Design review of a minibinder against thioredoxin

Target, thioredoxin: MSDKIKHVTDASFEADVLQAQGPVLVDYWAEWCGPCKMIAPVLDDIAATYEGKLTVAKLNIDENQETPAKHGVRGIPTLMLFKNGNVEATKVGALSKSQLAAFLDAHL

Starting binder, 81 residues: SLSLEEQIRQTKRRVRQNKFGIRMAIGNIEIYKREIKNTSDSDDKRLYKIQLKLTIRDLKGLKRRLKRNKRRLRRLLRQAQ

The predicted pose of the binder on its target:
């Protein structure tokens, strides 16, 4: 399950997210973040459920500070859906699986 | 073992990371408090309350780490004089 989540960095973000051929859901997270740990298993489930329809990616904001700043990330976890290199939708805070699925289905 | 200059650089980075995390946590606490007030669904409200509690704990830990790292930075800078 975790093998389906792509780990992205400031250096790889253009290629892995903005230039991606399909939609990419980016999770901005940090190790100290309790709510980020709540959503981690939900993202594993979503990556499996939406395989072939969506790439799930994670960006550690402690190690990668430029991308969060560029995209105005002011809290974590933040889930940001990219389509064709553009921000389609943003959600702040942990979500249940059903909430995240509803969010994705509204924007995919 | 790290050189003194490397230790200073790493400690400065940790201070910046702690400050950034504190700002994020404060922002999230404000969001969660607003959502708890404005959300009528009991399951959604419960989820925000859990996140609020966890984020308050995270904030306290980040503030403690910031204090420790600032003290370490002052000590290292004195050694470099």
């Amino acid at each position: 399950m975790s093998d389906k989540i792509k780990h992205v960095t400031d250096a790889s973000f253009e290629a892995d997210v903005l230039q991606a051929q399909g939609p990419v859901l980016v999770d901005y997270w940090a190790e100290w973040c309790g709510p980020c740990k709540m959503i981690a298993p939900v993202l594993d489930d979503i990556a499996a459920t939406y395989e072939g329809k969506l790439t799930v990616a994670k960006l550690n904001i402690d190690e990668n500070q430029e991308t969060p700043a560029k995209h105005g990330v002011r809290g974590i976890p933040t889930l940001m859906l990219f389509k064709n290199g553009n921000v389609e939708a943003t959600k702040v805070g942990a979500l249940s699986k059903s909430q995240l699925a509803a969010f994705l289905d509204a924007h995919l | 073992s790290l050189s003194l200059e490397e230790q200073i650089r790493q400690t400065k980075r940790r201070v910046r990371q702690n400050k950034f995390g504190i700002r994020m946590a404060i922002g999230n606490i404000e969001i969660y408090k607003r959502e708890i007030k404005n959300t009528s669904d009991s399951d959604d409200k419960r989820l925000y309350k859990i996140q609020l509690k966890l984020t308050i704990r995270d904030l306290k830990g980040l503030k403690r780490r910031l204090k420790r790292n600032k003290r370490r930075l002052r000590r290292l800078l004195r050694q470099a004089q």

The site centers on target Trp32, Cys33, Gly34, Pro35 and Met38, and extends to the stretches around Ile61, Val73 to Ile76, and Gly93 to Gln99. The binder's first helix lies against target Ile61, Asp62 and the Val73 to Ile76 loop. Its second helix covers the target's Trp32 to Met38 segment and reaches Ala94, Leu95 and Gln99. All structures and binding outcomes here are computed, and none comes from an experiment.

Each variant is made from the best design so far, called the template, and is compared with it. Mutations are always in the binder.

The first variant changes arginine 23 to isoleucine in the first helix, where the arginine only grazes target Arg74. Predicted affinity is essentially unchanged, and the starting design remains the template. Ile23 makes no lasting contact, which suggests that this position contributes little.

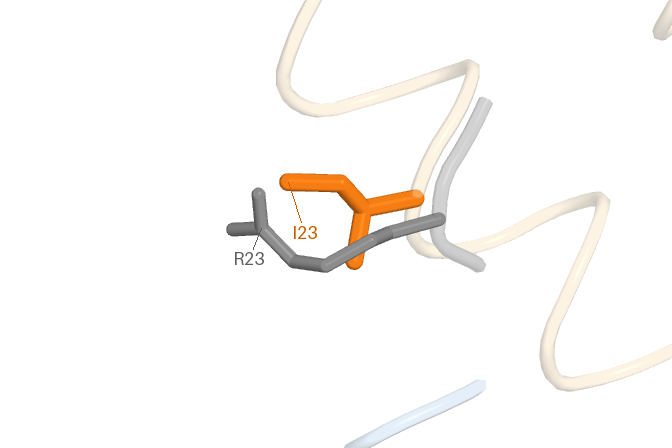
Arginine 23 to isoleucine, with the old side chain gray and the new one orange; target residues, blue in close-ups, are too distant to appear here. Each close-up shows one of several predicted models, with close polar atoms joined by dashes; only those that persist from model to model count as bonds in the text.

In the second helix, glutamine 51 to glutamate alters a residue that rests against target Pro35, Met38 and Ala94 and hydrogen bonds to the Ala94 backbone. The variant underperforms in silico and is dropped. Glu51 keeps those contacts and adds target Gly93, so lost contacts are not the explanation. A likely cause is the cost of partly burying a negative charge against uncharged residues.

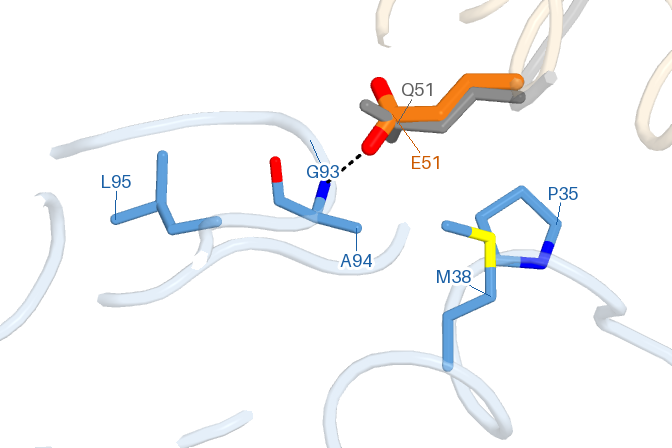
Glutamine 51 to glutamate, with target Pro35, Met38, Gly93, Ala94 and Leu95.

Tyrosine 32 to lysine comes with leucine 54 to methionine. The tyrosine brushes target Pro35, Ile76, Pro77 and Gly93, while the leucine sits on Gly34, Pro35 and Met38. The pair performs like the template in silico and is not kept. Met54 takes over the leucine's contacts, and Lys32 skims target Gly93 and Ala94. Elsewhere, binder Ala25 meets target Trp32, while the second helix loses some contacts, including the hydrogen bond from Asp44 to target Gln99.

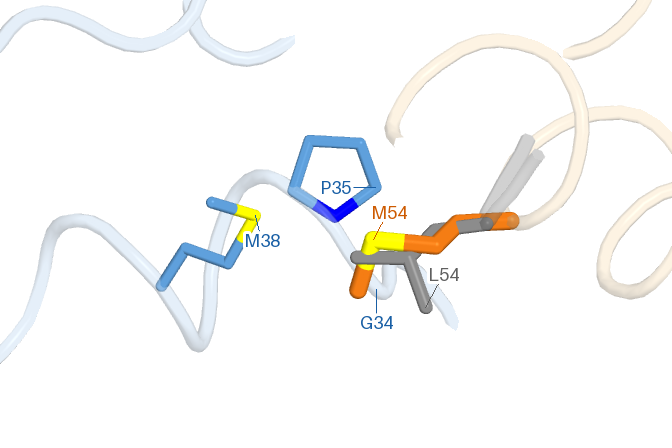
Leucine 54 to methionine beside target Gly34, Pro35 and Met38.

Another variant combines methionine 24 to aspartate with asparagine 28 to serine. Met24 lies along target Val73, Arg74 and Gly75, and Asn28 touches Gly75 and hydrogen bonds to the Ile76 backbone. Predicted affinity holds level, so the template stands. Ser28 preserves the hydrogen bond, but Asp24 leaves the loop for target Ile61. Binder Phe20 loses target Ile61, and binder Leu54 loses target Gly34. The contacts do not explain why this costs so little.

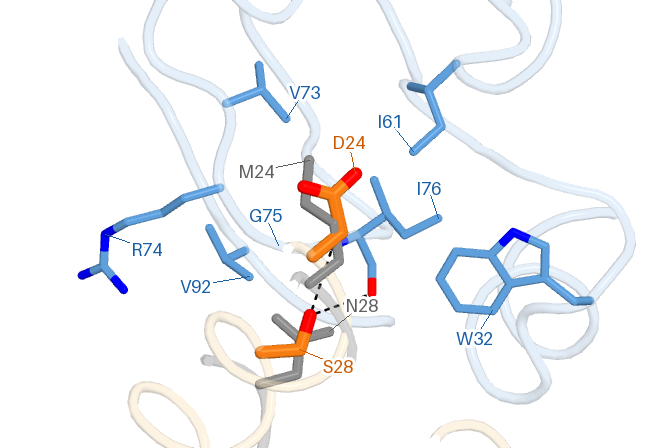
Methionine 24 to aspartate and asparagine 28 to serine, with target Trp32, Ile61, Val73 to Ile76, and Val92.

Tyrosine 32 to phenylalanine is paired with leucine 47 to phenylalanine. The tyrosine has only glancing contacts, including target Gly93, and the leucine leans on target Leu95. This variant outperforms the template in silico and replaces it. Phe32 settles onto target Gly93, and Phe47 spans target Met38, Ala94 and Leu95. Removing the hydroxyl may let the first ring sit closer, and the second covers more nonpolar surface, but neither mutation can be credited alone.

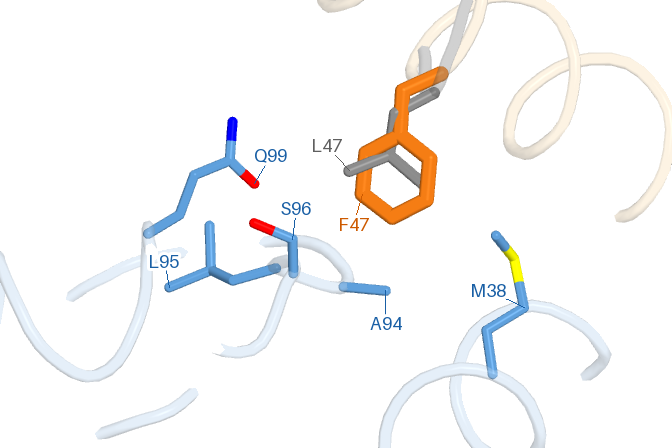
Leucine 47 to phenylalanine among target Met38, Ala94, Leu95, Ser96 and Gln99.

Phenylalanine 47 to glutamate then replaces the ring that spans target Met38, Ala94 and Leu95. There is little change in predicted affinity, and Phe47 stays. Glu47 retains only a faint contact with target Met38, so the ring's broad packing appears dispensable. That hints at a role for Phe32 in the preceding gain without establishing it.

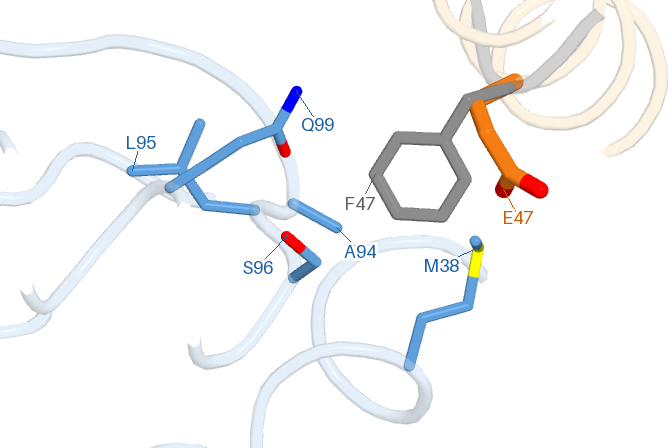
Phenylalanine 47 to glutamate, with target Met38, Ala94, Leu95, Ser96 and Gln99.

Aspartate 43 to glutamate accompanies phenylalanine 47 to methionine. Asp43 has no stable partner on the target, whereas Phe47 touches target Met38, Ala94 and Leu95. Predicted affinity increases, and both mutations enter the template. Glu43 still makes no stable contact, and Met47 touches only target Met38, so the contacts do not account for the gain. Glutamate favors helices more than aspartate does, and a flexible methionine may fit more easily, but the two effects are not separated.

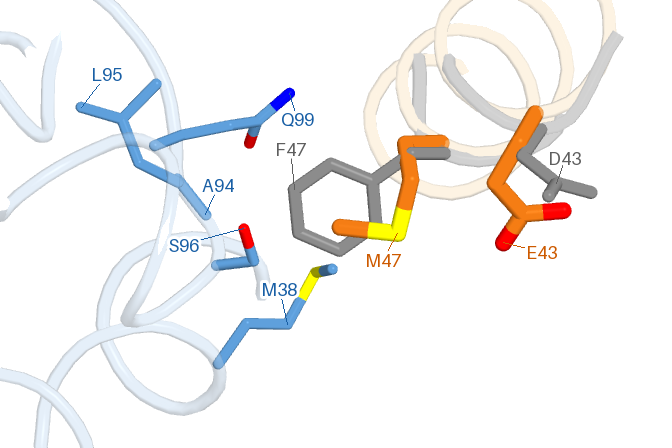
Phenylalanine 47 to methionine and aspartate 43 to glutamate, with target Met38, Ala94, Leu95, Ser96 and Gln99.

Next come phenylalanine 20 to asparagine and isoleucine 50 to leucine. The ring lies against target Ile61 and Gln65, and the isoleucine against target Met38. The computed result is about even, and neither is adopted. Leu50 keeps its hold on target Met38 while Asn20 scarcely reaches Ile61, suggesting that a ring is not essential at position 20.

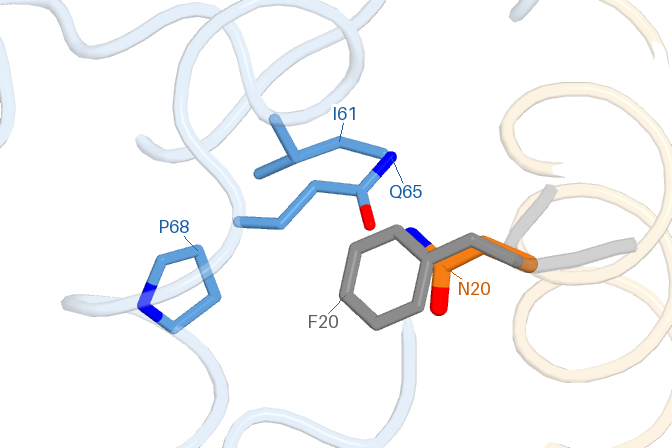
Phenylalanine 20 to asparagine near target Ile61, Gln65 and Pro68.

Asparagine 28 to glycine removes the side chain that touches target Gly75 and hydrogen bonds to the Ile76 backbone. In silico the variant outperforms the template, and Gly28 is carried forward. The glycine only grazes target Arg74 and Gly75, but binder Phe20 gains target Pro68 and binder Ala25 gains target Trp32. The extra room probably lets the first helix seat better, which could outweigh both the lost hydrogen bond and glycine's low helix propensity.

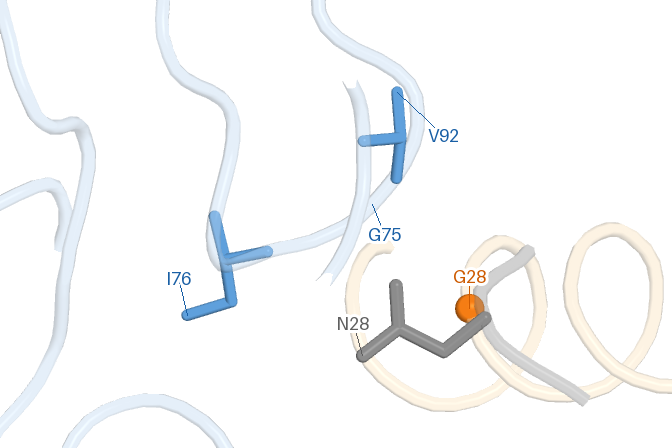
Asparagine 28 to glycine opposite target Gly75, Ile76 and Val92.

Arginine 16 to tyrosine and arginine 23 to glutamine change first-helix residues that lightly touch target Gln65 and Arg74, respectively. Predicted affinity stays about the same, and both arginines remain. Tyr16 makes firmer contact with target Gln65, while Gln23 is as peripheral as the arginine. Added packing at this edge seems to be worth little.

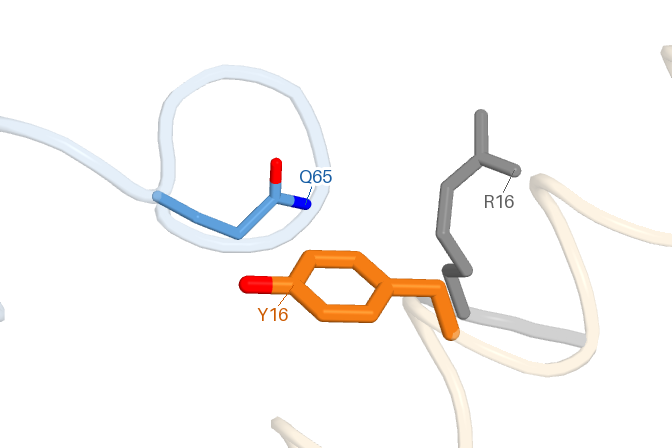
Arginine 16 to tyrosine beside target Gln65.

Phenylalanine 20 to leucine is tried with arginine 34 to alanine. Phe20 now covers target Ile61, Gln65 and Pro68, and Arg34 sits near the similarly charged target Arg74. The variant roughly matches the template in silico and is set aside. Leu20 gives up target Pro68, and Ala34 removes the charge pairing without making a contact. Binder Met24 gains target Ile61, while binder Ala25 loses target Trp32. Relieved repulsion may offset lost packing, or neither may matter much.

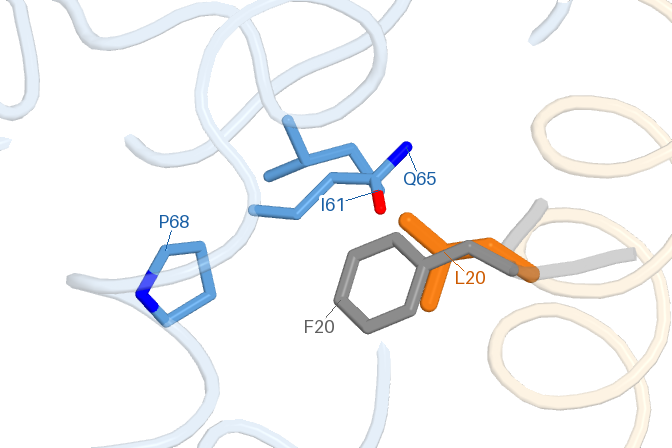
Phenylalanine 20 to leucine, with target Ile61, Gln65 and Pro68.

Isoleucine 31 to methionine alters a first-helix residue nestled against target Arg74 and Val92. No clear shift in predicted affinity follows, and Ile31 is retained. Met31 keeps target Val92 and trades Arg74 for Gly75. Binder Phe32 and Glu35 pick up target Pro35 and Val92, respectively, while binder Ile50 loses target Met38. The packing appears to be redistributed with no net benefit.

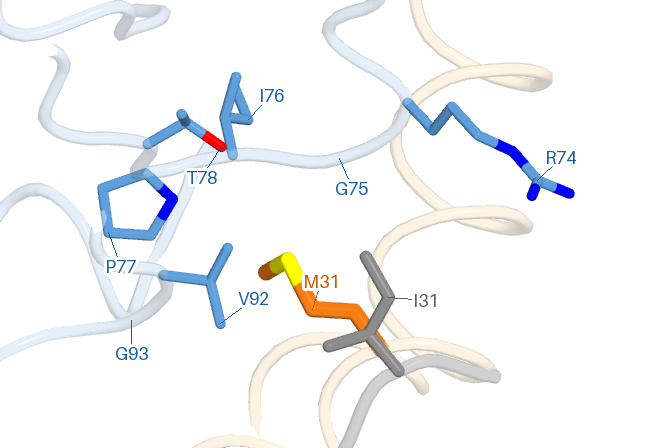
Isoleucine 31 to methionine, with target Arg74 to Thr78, Val92 and Gly93.

Glutamate 5 to alanine is combined with glutamine 17 to glutamate. Glu5 has no regular target contact, while Gln17 rests on target Asp62 and hydrogen bonds to its backbone and to Glu63. Modelled affinity is much the same, leaving the template in place. Ala5 makes no contact, and Glu17 stays against target Asp62 without either hydrogen bond. Those bonds may add little because water can replace them.

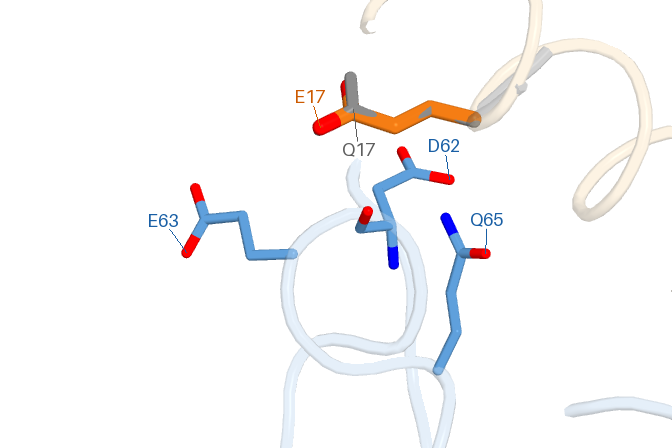
Glutamine 17 to glutamate near target Asp62, Glu63 and Gln65.

Phenylalanine 20 to arginine puts a charged side chain where the ring meets target Ile61, Gln65 and Pro68. The variant neither outperforms nor underperforms in silico, so Phe20 stays. Arg20 touches only target Gln65, and binder Met24 picks up target Ile61. That neighbor may partly cover for the missing ring.

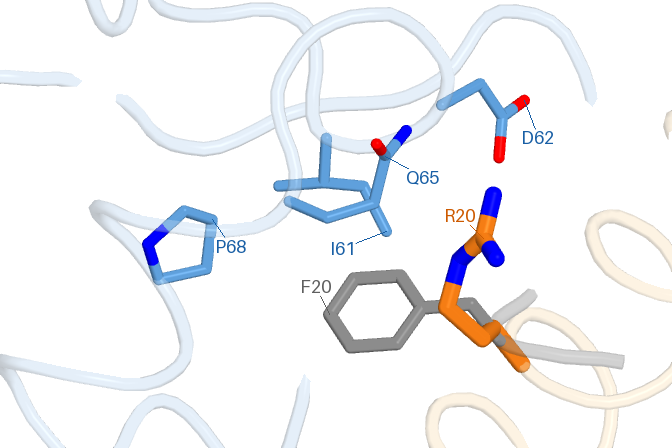
Phenylalanine 20 to arginine, with target Ile61, Asp62, Gln65 and Pro68.

Leucine 54 to tyrosine enlarges a second-helix residue that, in this template, sits on target Gly34 and Pro35. Predicted affinity hardly moves, and the leucine is kept. Tyr54 contacts target Pro35 and Met38 instead, suggesting that this patch is open enough for a larger side chain to shift along it.

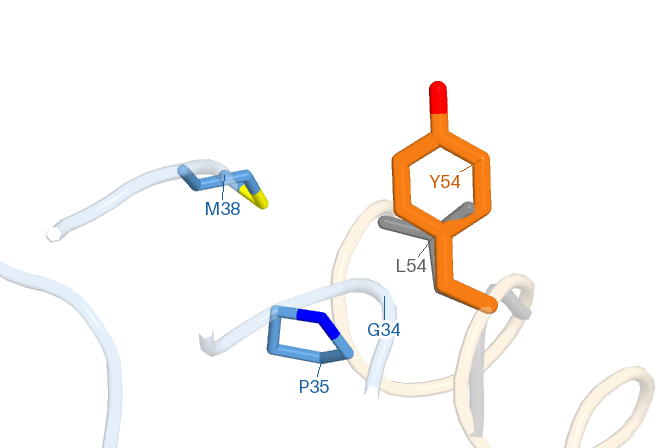
Leucine 54 to tyrosine beside target Gly34, Pro35 and Met38.

Farther along that helix, leucine 62 to phenylalanine enlarges a residue resting on target Trp32. Predicted affinity decreases sharply, and the mutation is discarded. Phe62 still touches the tryptophan, but the first helix changes its contacts: Gln17 loses target Asp62 altogether, Phe20 loses target Pro68, and Met24 gains target Ile61. Other variants tolerate some of these changes, so they may be symptoms of a bulky, rigid ring disturbing how the whole binder sits.

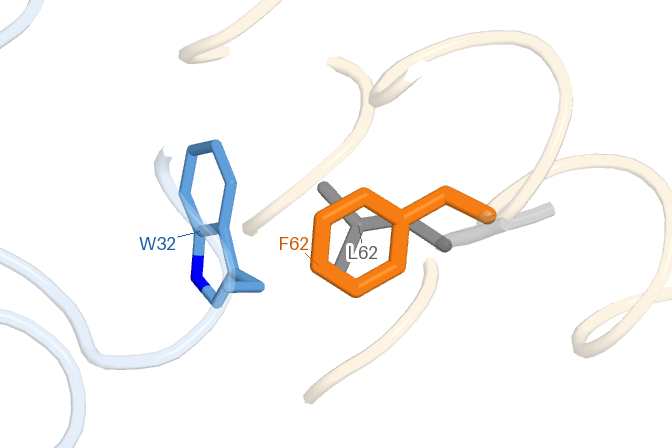
Leucine 62 to phenylalanine next to target Trp32.

Arginine 23 to leucine comes with leucine 62 to isoleucine. The arginine skims target Arg74, and Leu62 lies against target Trp32. The pair is on a par with the template in silico and is not taken up. Both new residues reproduce the old contacts. Isoleucine is the same size as leucine, which supports the idea that position 62 suits a moderate aliphatic side chain.

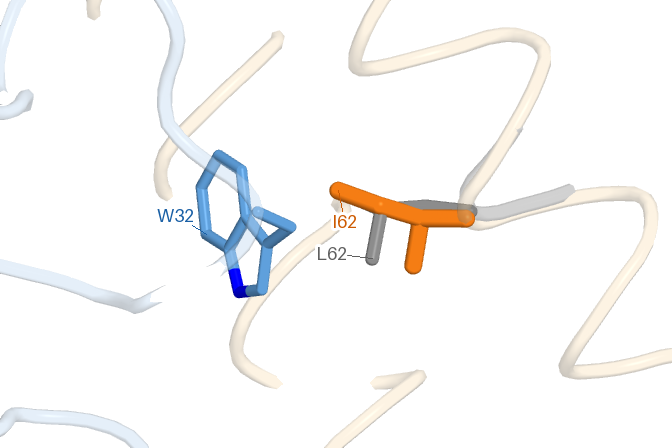
Leucine 62 to isoleucine next to target Trp32.

Methionine 47 to lysine and arginine 65 to lysine change residues that, in this template, just reach target Met38 and Trp32, respectively. Computed affinity remains similar, and the template is unchanged. Lys47 brushes target Ser96, and Lys65 has no persistent contact. With either charge tolerated there, position 47 probably lies at the solvent-exposed rim.

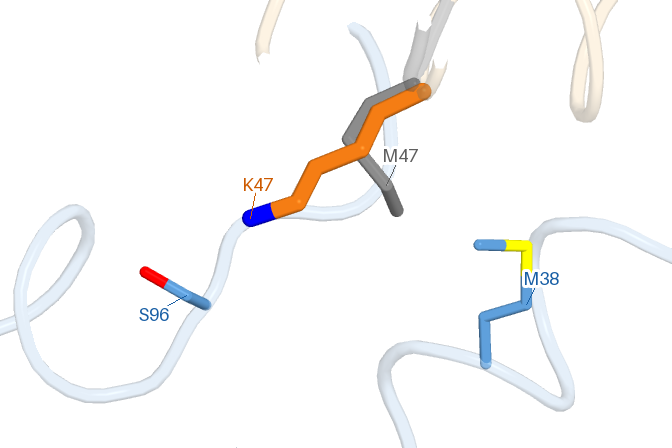
Methionine 47 to lysine, with target Met38 and Ser96.

Glutamine 17 to methionine replaces the amide that rests on target Asp62 and hydrogen bonds to its backbone and to Glu63. Predicted affinity is again comparable, so Gln17 remains. Met17 keeps only the packing against target Asp62, further suggesting that these hydrogen bonds are optional.

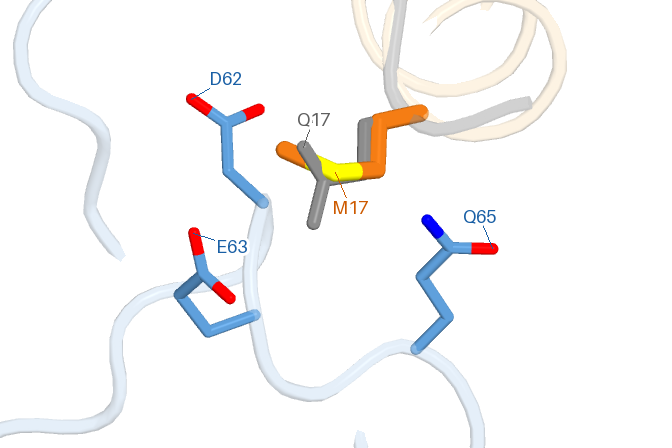
Glutamine 17 to methionine near target Asp62, Glu63 and Gln65.

The best design overall carries asparagine 28 to glycine, tyrosine 32 to phenylalanine, aspartate 43 to glutamate and leucine 47 to methionine. It outperforms the starting design in silico by a large margin, and its interface is predicted with confidence.

Final binder: SLSLEEQIRQTKRRVRQNKFGIRMAIGGIEIFKREIKNTSDSEDKRMYKIQLKLTIRDLKGLKRRLKRNKRRLRRLLRQAQ

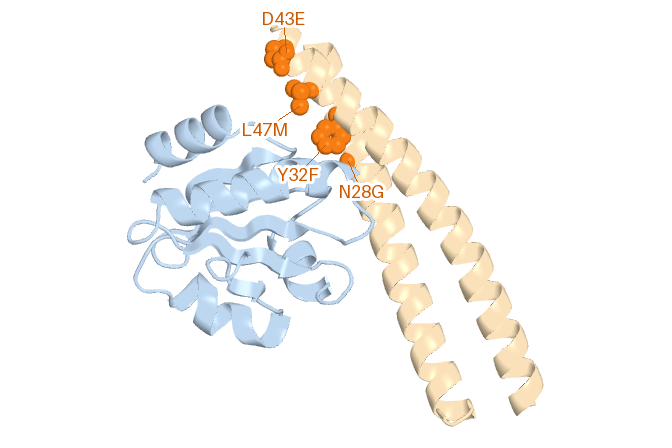
The final complex, with the target pale blue, the binder pale orange and the side chains that differ from the start as orange spheres.

The predictions favor a binder that fits closely around target Trp32 and the neighboring loops, with mostly uncharged side chains at the center. The clearest preferences are glycine at binder position 28, facing target Gly75; neutral glutamine at 51, hydrogen bonded to the target Ala94 backbone; and leucine or isoleucine at 62, against target Trp32. The substitutions to avoid are glutamate at 51 and, above all, phenylalanine at 62, while asparagine at 28 is less favorable than glycine despite its hydrogen bond.

Nonpolar binder residues supply much of the remaining modelled interface: Met24 along the target's Val73 to Ile76 loop, Ile31 on Val92, Phe32 on Gly93, Ile50 on Met38, and Leu54 on Gly34 and Pro35. Several accept substitutes, and Phe32, Glu43 and Met47 are favored only as members of paired mutations. Binder Asp58 hydrogen bonds to the target Gly34 backbone and binder Asp44 to target Gln99, but neither is mutated, so their importance is untested. Binder positions 16, 17, 20, 23 and 47 tolerate quite different chemistry. Overall, the predictions appear to favor a close fit at the center over added contacts around the rim.